Designing a nanobody against a Streptomyces GIY-YIG nuclease family protein

The starting design is a nanobody that meets its target, a GIY-YIG nuclease family protein from Streptomyces (possibly just one domain), mainly through the CDR2 and CDR3 loops. All structures and binding effects here are predicted by computer, and none is measured.

Target: MAPWTEWVPLISADPPPSPGVYLARQAAGGPVVYVGVGAGARQGGGLRGRLRRYTSGKALVSGLGEGVFDRALADREWLSERLSEVESGRPMRAVQWGKASLVWADLHVCWALVAGQEEALALEKRVLAVQGIGW

Starting nanobody: QVQLQESGGGLVQAGGSLRLSCAASGSISRIYAAGWYRQAPGKQRELVAHSHKYTPPYYADSVKGRFTISRDNAKNTVYLQMNSLKPEDTAVYYCNAYIRLSNGGSGAYWGQGTQVTVSS

In silico complex, binder last:
């Protein structure tokens, strides 16, 4: 297992296309809110594919993406900004709303690389056993 | 295309001050978030200060009370005021920003870095 990386904004993250586990924390210095695995083949594979699915705005109803989108929809200021866009004749598509919710969330991530999917799932389980997760 | 350019680094004696600037160029509608990171030789890059539209400013414990992040939206520029500098603040400082473009798109950008060296 490689060491955990430093924390970076999720929207700026550029992880390798390798199997691994990521942590997401709320804001730059907040609590860890999510632990996830990237080990699949889609969108470049591994951690890269998993995180790009979120930052592309496509994962509105699953995993970290759903958690983010649901919370943004409950925020009055964020929703008011979306309403203003509609009123001005510039409605955004669902993917763009997804991306805007990630901006709102200000999540920061770090990751650890592992050899493969089995190792990633095992590490995720260990992290969940010791890490308080707010979502 | 958006480009971020850091400036204001250099050599300063311990106890001194520097102000770093990160100027964003291009067709920019808004800066949603910005941060300053630093990397010393042999160490991982670390977040030093973070400014975000929807959350309060963040500072690493090692710089809290000494460094201040701020923005001038009219100039599309992010600043890091660094006071009471210590030799352990020696590093390359990088600006990162998440920016909404005038055409409605958005993206994250990194600057090239500026060296800060604090002599004892």

Residues are numbered sequentially along each chain. In CDR2, His52, Tyr54 and Thr55 sit against target residues Val103, Trp104 and Asp106, while Tyr58 lies on the target loop at Ala28 and Gly29. In CDR3, Asn96 and Tyr98 meet target Ser12 and Ile11. Every mutation is made in the nanobody, and each variant is compared with the template, the best design so far.

Q: What does Thr55 to Arg do in CDR2?

A: Predicted affinity is far higher, and this variant becomes the template. Threonine hydrogen-bonded to target Asp106. Arginine packs against target Gln26, Ala27 and Asp106 and hydrogen-bonds to the backbone of Trp104 and Ala105. The gain could come from this longer reach or from removing a branched side chain that constrains the loop.

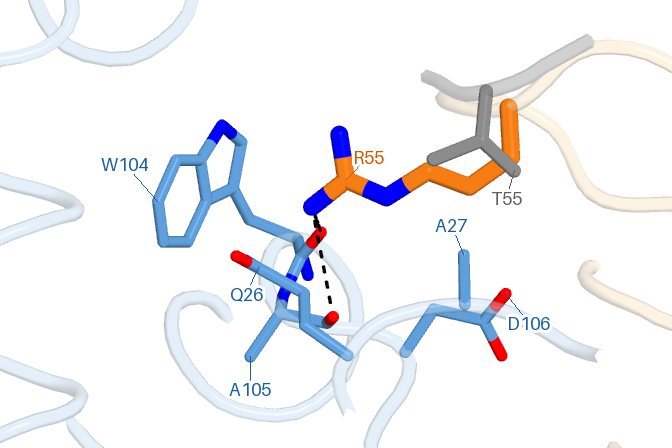
Thr55 to Arg near target Gln26, Ala27 and Trp104 to Asp106, with the old side chain gray, the new one orange and target residues blue. Dashes in these pictures mark polar contacts in a single prediction; a bond that most other predictions lack is treated as absent in the text.

Q: What about His50 to Tyr, Tyr54 to Trp and Tyr98 to Met together?

A: The variant is a poorer predicted binder. Tyr50 adds contact with target Pro9, and Met98 keeps the packing on target Ile11 and Val103. Trp54, however, touches only target Trp104, where tyrosine also met Trp78 and Val103 and hydrogen-bonded to Glu81. That loss is a plausible cause, though it is not isolated.

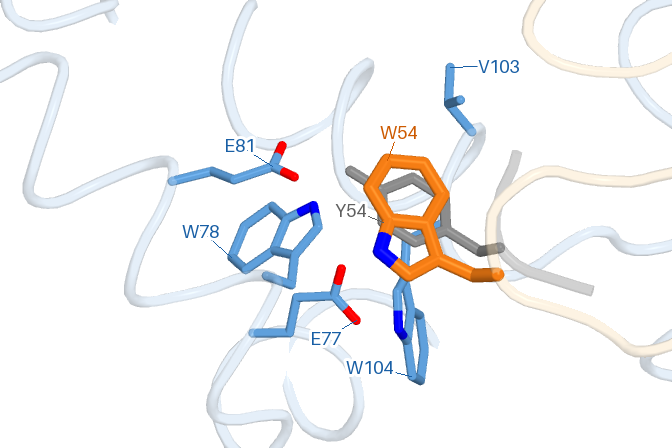
Tyr54 to Trp beside target Trp78, Glu81, Val103 and Trp104.

Q: How do Tyr54 to Phe, Tyr58 to Asp and Tyr98 to Phe fare?

A: They are predicted to destabilize the complex greatly. No reliable pose emerges, so neither the new contacts nor each mutation's share can be judged. Chemically, two interface hydroxyls disappear and a charge replaces the ring lying on target Ala28.

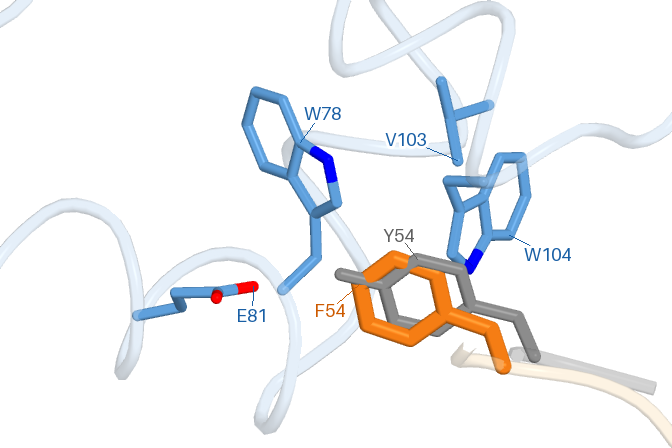
Tyr54 to Phe with target Trp78, Glu81, Val103 and Trp104.

Q: And His52 to Met with Tyr58 to Leu and Tyr98 to Met?

A: This is expected to be a much weaker binder, and its placement is uncertain. All three rings give way to flexible nonpolar side chains, and methionine cannot readily replace histidine's hydrogen bond to the backbone of target Val103.

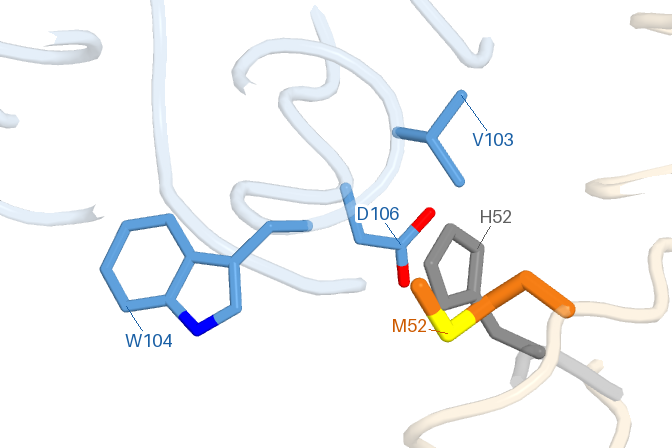
His52 to Met near target Val103, Trp104 and Asp106.

Q: What follows from Tyr32 to Asp in CDR1?

A: Predicted affinity is lower. Aspartate still touches target Val103, but the nanobody's Tyr54 no longer does. A small, charged side chain may cover that valine less well in this template.

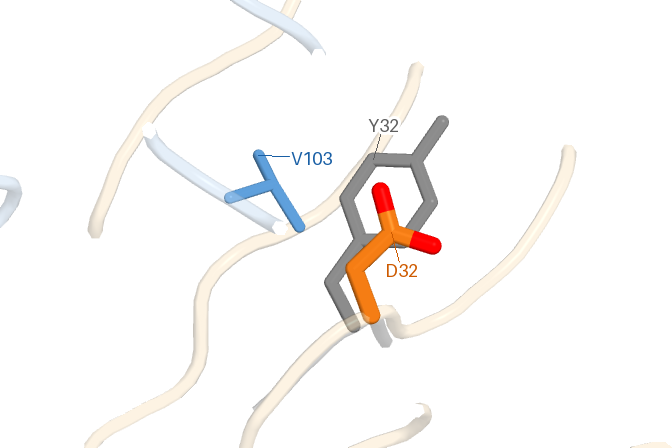
Tyr32 to Asp beside target Val103.

Q: What happens with His52 to Leu?

A: The variant is a far poorer predicted binder, with no dependable pose. Leucine's side chain cannot hydrogen-bond, which suggests that the site between target Val103's backbone and Asp106 needs a polar partner.

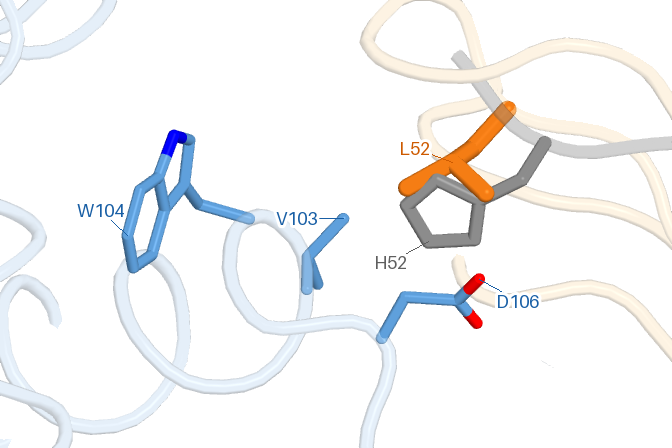
His52 to Leu near target Val103, Trp104 and Asp106.

Q: How does Tyr54 to Trp do alongside Asn96 to Phe and Tyr98 to Asn?

A: The set is predicted to destabilize the complex. Trp54 keeps tyrosine's packing but lacks its hydrogen bond to target Glu81. Phe96 trades a hydrogen bond to target Ser12 for packing on Pro9 and Ile11, while Asn98 keeps its neighbors. The nanobody's Arg30 and Tyr32 now engage target Glu81, apparently without making up the loss.

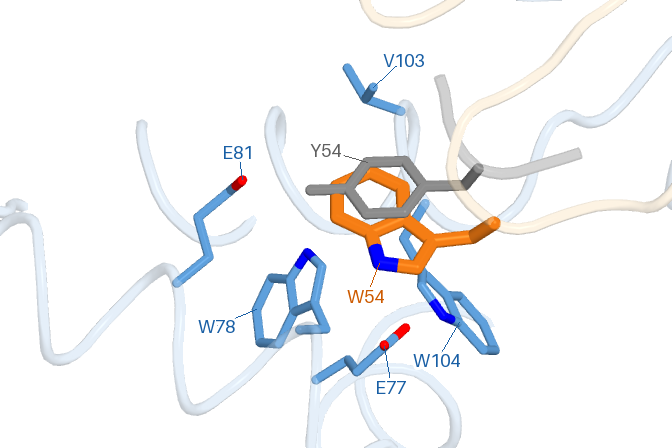
Tyr54 to Trp among target Glu77, Trp78, Glu81, Val103 and Trp104.

Q: What comes of Lys53 to Arg, Arg55 to Ala and Tyr58 to Leu?

A: Predicted affinity is much lower, and the model cannot place the nanobody with confidence. Lys53 only grazed target Glu81, whereas Arg55 and Tyr58 lay against the target loop from Gln26 to Gly29. The separate effects cannot be untangled here.

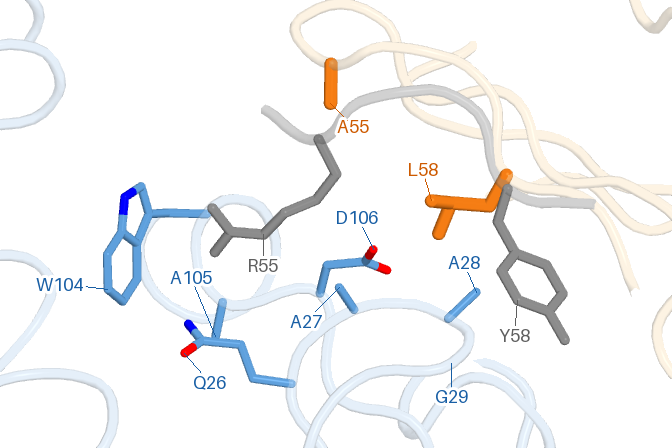
Arg55 to Ala and Tyr58 to Leu, overlaid on the template's pose, near target Gln26 to Gly29 and Trp104 to Asp106.

Q: What does Tyr54 to Phe do alone?

A: It is expected to give a weaker binder. The ring still packs on target Trp78 and Trp104 and now touches Glu77, but it leaves Val103 and Glu81. Only the hydroxyl has been removed, so its hydrogen bond to the acidic Glu81 probably helps position the ring.

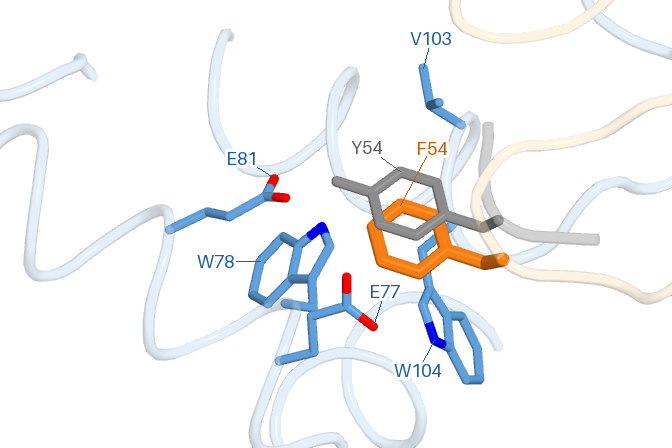
Tyr54 to Phe among target Glu77, Trp78, Glu81, Val103 and Trp104.

Q: And Tyr58 to Leu alone?

A: This is predicted to destabilize the complex sharply. Leucine touches target Ala28 but not Gly29, the pose shifts, and framework residues Gln44 and Arg45 let go of target Glu6. A flat ring probably rests better on this loop of small residues. The mutation may also account for much of the drop in the earlier combinations containing it.

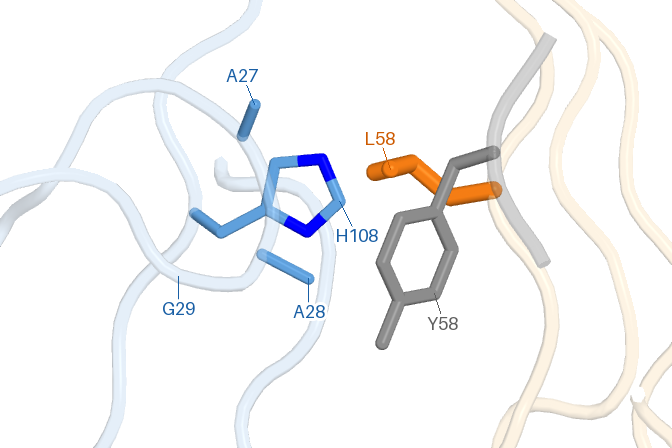
Tyr58 to Leu near target Ala27, Ala28, Gly29 and His108.

Q: How does Tyr54 to Arg fare?

A: Predicted affinity is far lower, and no trustworthy pose is found. Arginine could in principle pair with target Glu81, but it probably cannot replace an aromatic ring against target Trp78 and Trp104.

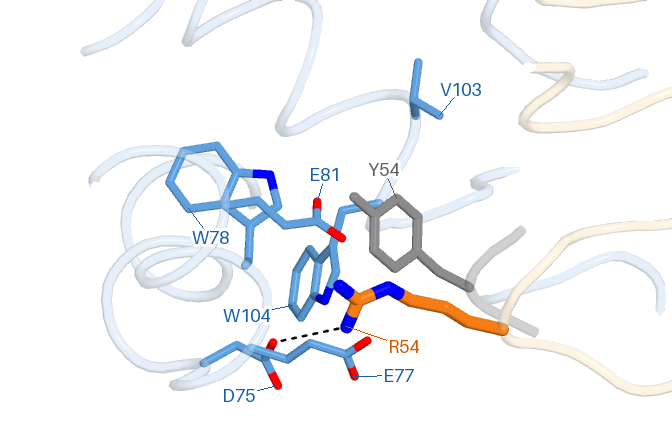
Tyr54 to Arg near target Glu77, Trp78, Glu81 and Trp104.

Q: What about His52 to Val?

A: The variant is a poorer predicted binder. Valine packs on target Val103 and Asp106 but loses the backbone hydrogen bond, and framework contacts move from target Glu6 to Pro9. As with leucine, nonpolar packing seems insufficient here.

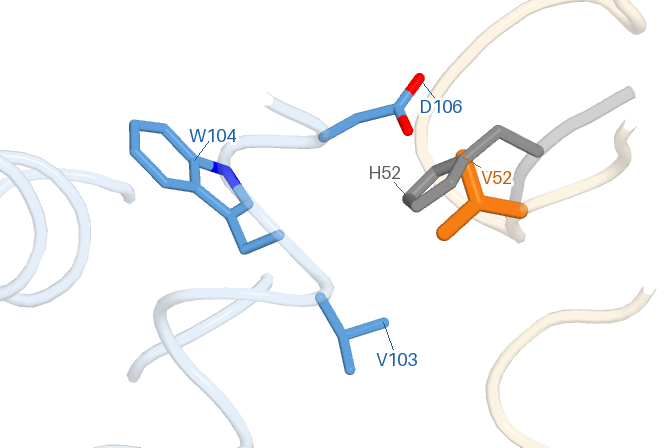
His52 to Val beside target Val103, Trp104 and Asp106.

Q: What is the effect of Pro57 to Ile in CDR2?

A: It is expected to make a stronger binder and is carried into the template. Neither residue touches the target consistently, so contacts do not explain the gain. Removing proline's constraint might let the loop settle more comfortably.

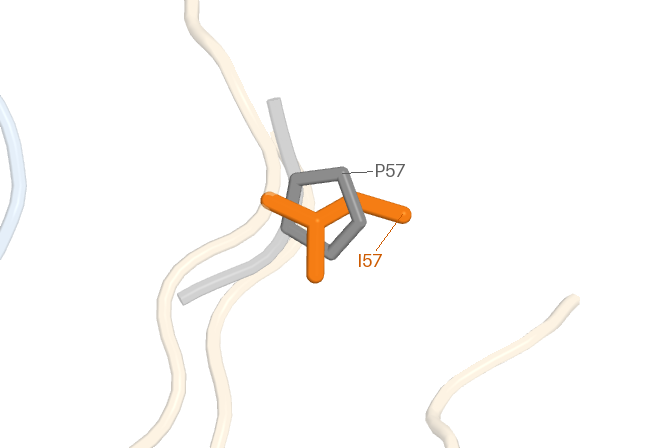
Pro57 to Ile, with no target residue near enough to be drawn.

Q: What do Tyr32 to Asp, His52 to Asn and Gly105 to Asp do together?

A: Predicted affinity is higher, and all three enter the template. Asn52 keeps the hydrogen bond to target Val103's backbone and adds one to Asp106. In CDR3, Asp105 forms a salt bridge with target Lys99, where glycine had no steady contact. Asp32 still touches target Val103. It was unfavorable alone, so the other two may supply the gain, but no mutation can be credited individually.

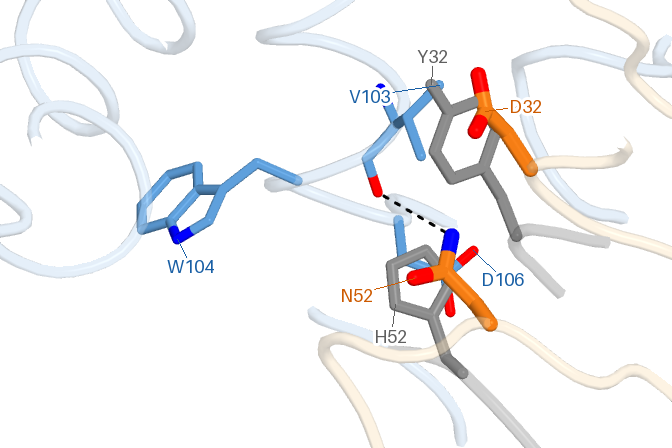
His52 to Asn and Tyr32 to Asp near target Val103, Trp104 and Asp106.

Q: What happens with Arg55 to Gly?

A: Predicted affinity is about the same, and the template keeps arginine. Glycine gives up the hydrogen bonds to the backbone of target Trp104 and Ala105 and only brushes Asp106, while the nanobody's Tyr58 gains contact with target His108. Arginine's contacts thus look dispensable in this template, and its earlier benefit may have come partly from removing threonine.

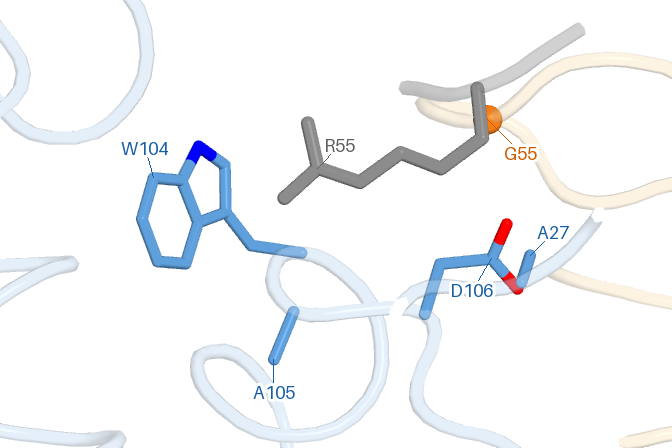
Arg55 to Gly near target Ala27, Trp104, Ala105 and Asp106.

Q: How do Tyr54 to Phe, Arg55 to Phe and Gly104 to Asp combine?

A: They give a much poorer predicted binder. Phe54 loses target Glu81 and Trp78, Phe55 packs without arginine's hydrogen bonds, and the pose shifts. Asp104 trades a backbone hydrogen bond to target Gln96 for a salt bridge with Arg90. The missing Tyr54 hydroxyl probably contributes, and a rigid ring at 55 may add to the cost.

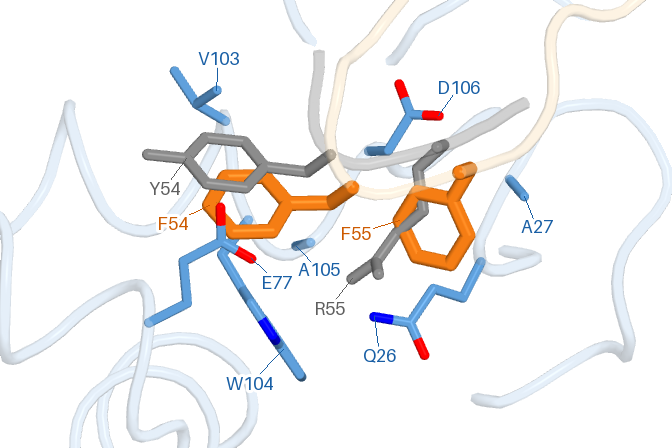
Tyr54 to Phe and Arg55 to Phe near target Ala27, Glu77 and Val103 to Asp106.

Q: What does Gly104 to Asp do by itself?

A: Predicted affinity is essentially unchanged, so glycine stays. Aspartate keeps the backbone hydrogen bond to target Gln96, pairs with Arg90 and packs on Met92. The added contacts may only repay the cost of drawing a charge away from water.

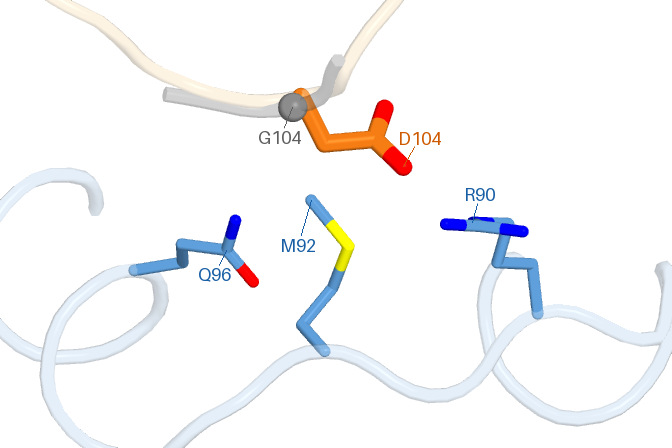
Gly104 to Asp beside target Arg90, Met92 and Gln96.

Q: What about Tyr54 to Phe, Tyr98 to Met and Asp105 to Ala?

A: This is expected to be a weaker binder. Phe54 again lacks the hydrogen bond to target Glu81, Ala105 gives up the salt bridge with target Lys99, and Met98 retains its packing partners. Phe54 was unfavorable alone, so the salt bridge's own worth remains uncertain.

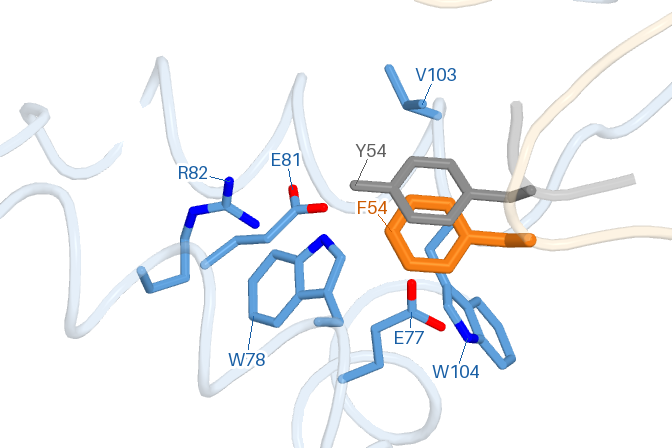
Tyr54 to Phe among target Glu77, Trp78, Glu81, Arg82, Val103 and Trp104.

The best design overall carries Tyr32 to Asp, His52 to Asn, Thr55 to Arg, Pro57 to Ile and Gly105 to Asp. Its modelled interface is confident, and its predicted affinity is far higher than the starting design's.

Final nanobody: QVQLQESGGGLVQAGGSLRLSCAASGSISRIDAAGWYRQAPGKQRELVAHSNKYRPIYYADSVKGRFTISRDNAKNTVYLQMNSLKPEDTAVYYCNAYIRLSNGDSGAYWGQGTQVTVSS

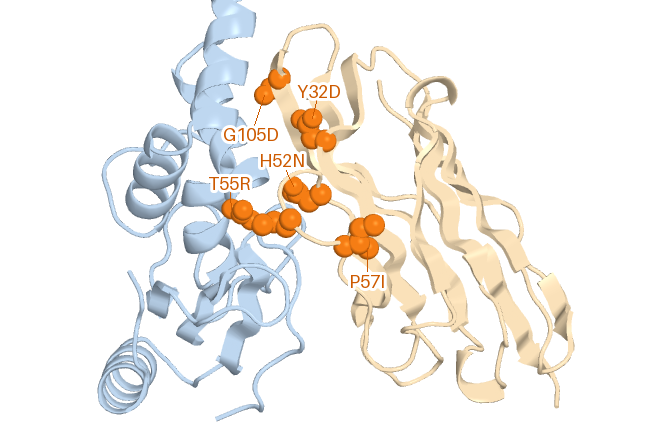
The whole final complex, with the target pale blue, the nanobody pale orange and side chains that differ from the start as orange spheres.

Against this target, the predictions favor an interface centered on CDR2. They favor tyrosine at nanobody position 54, with its ring against target Trp78, Val103 and Trp104 and its hydroxyl on Glu81. Position 52 suits a polar side chain, such as asparagine or histidine, that hydrogen-bonds to target Val103's backbone, and position 58 suits tyrosine over target Ala28. Arginine is preferred to threonine at 55, though glycine does about as well in the final design, and isoleucine is preferred to proline at 57. In CDR3, the best design keeps Asn96 by target Ser12, Tyr98 on target Ile11 and Val103, and Asp105 by target Lys99, although none was tested alone. The predictions disfavor nonpolar side chains at 52, leucine at 58 and every replacement tried for Tyr54, and they do not reward an extra salt bridge from position 104.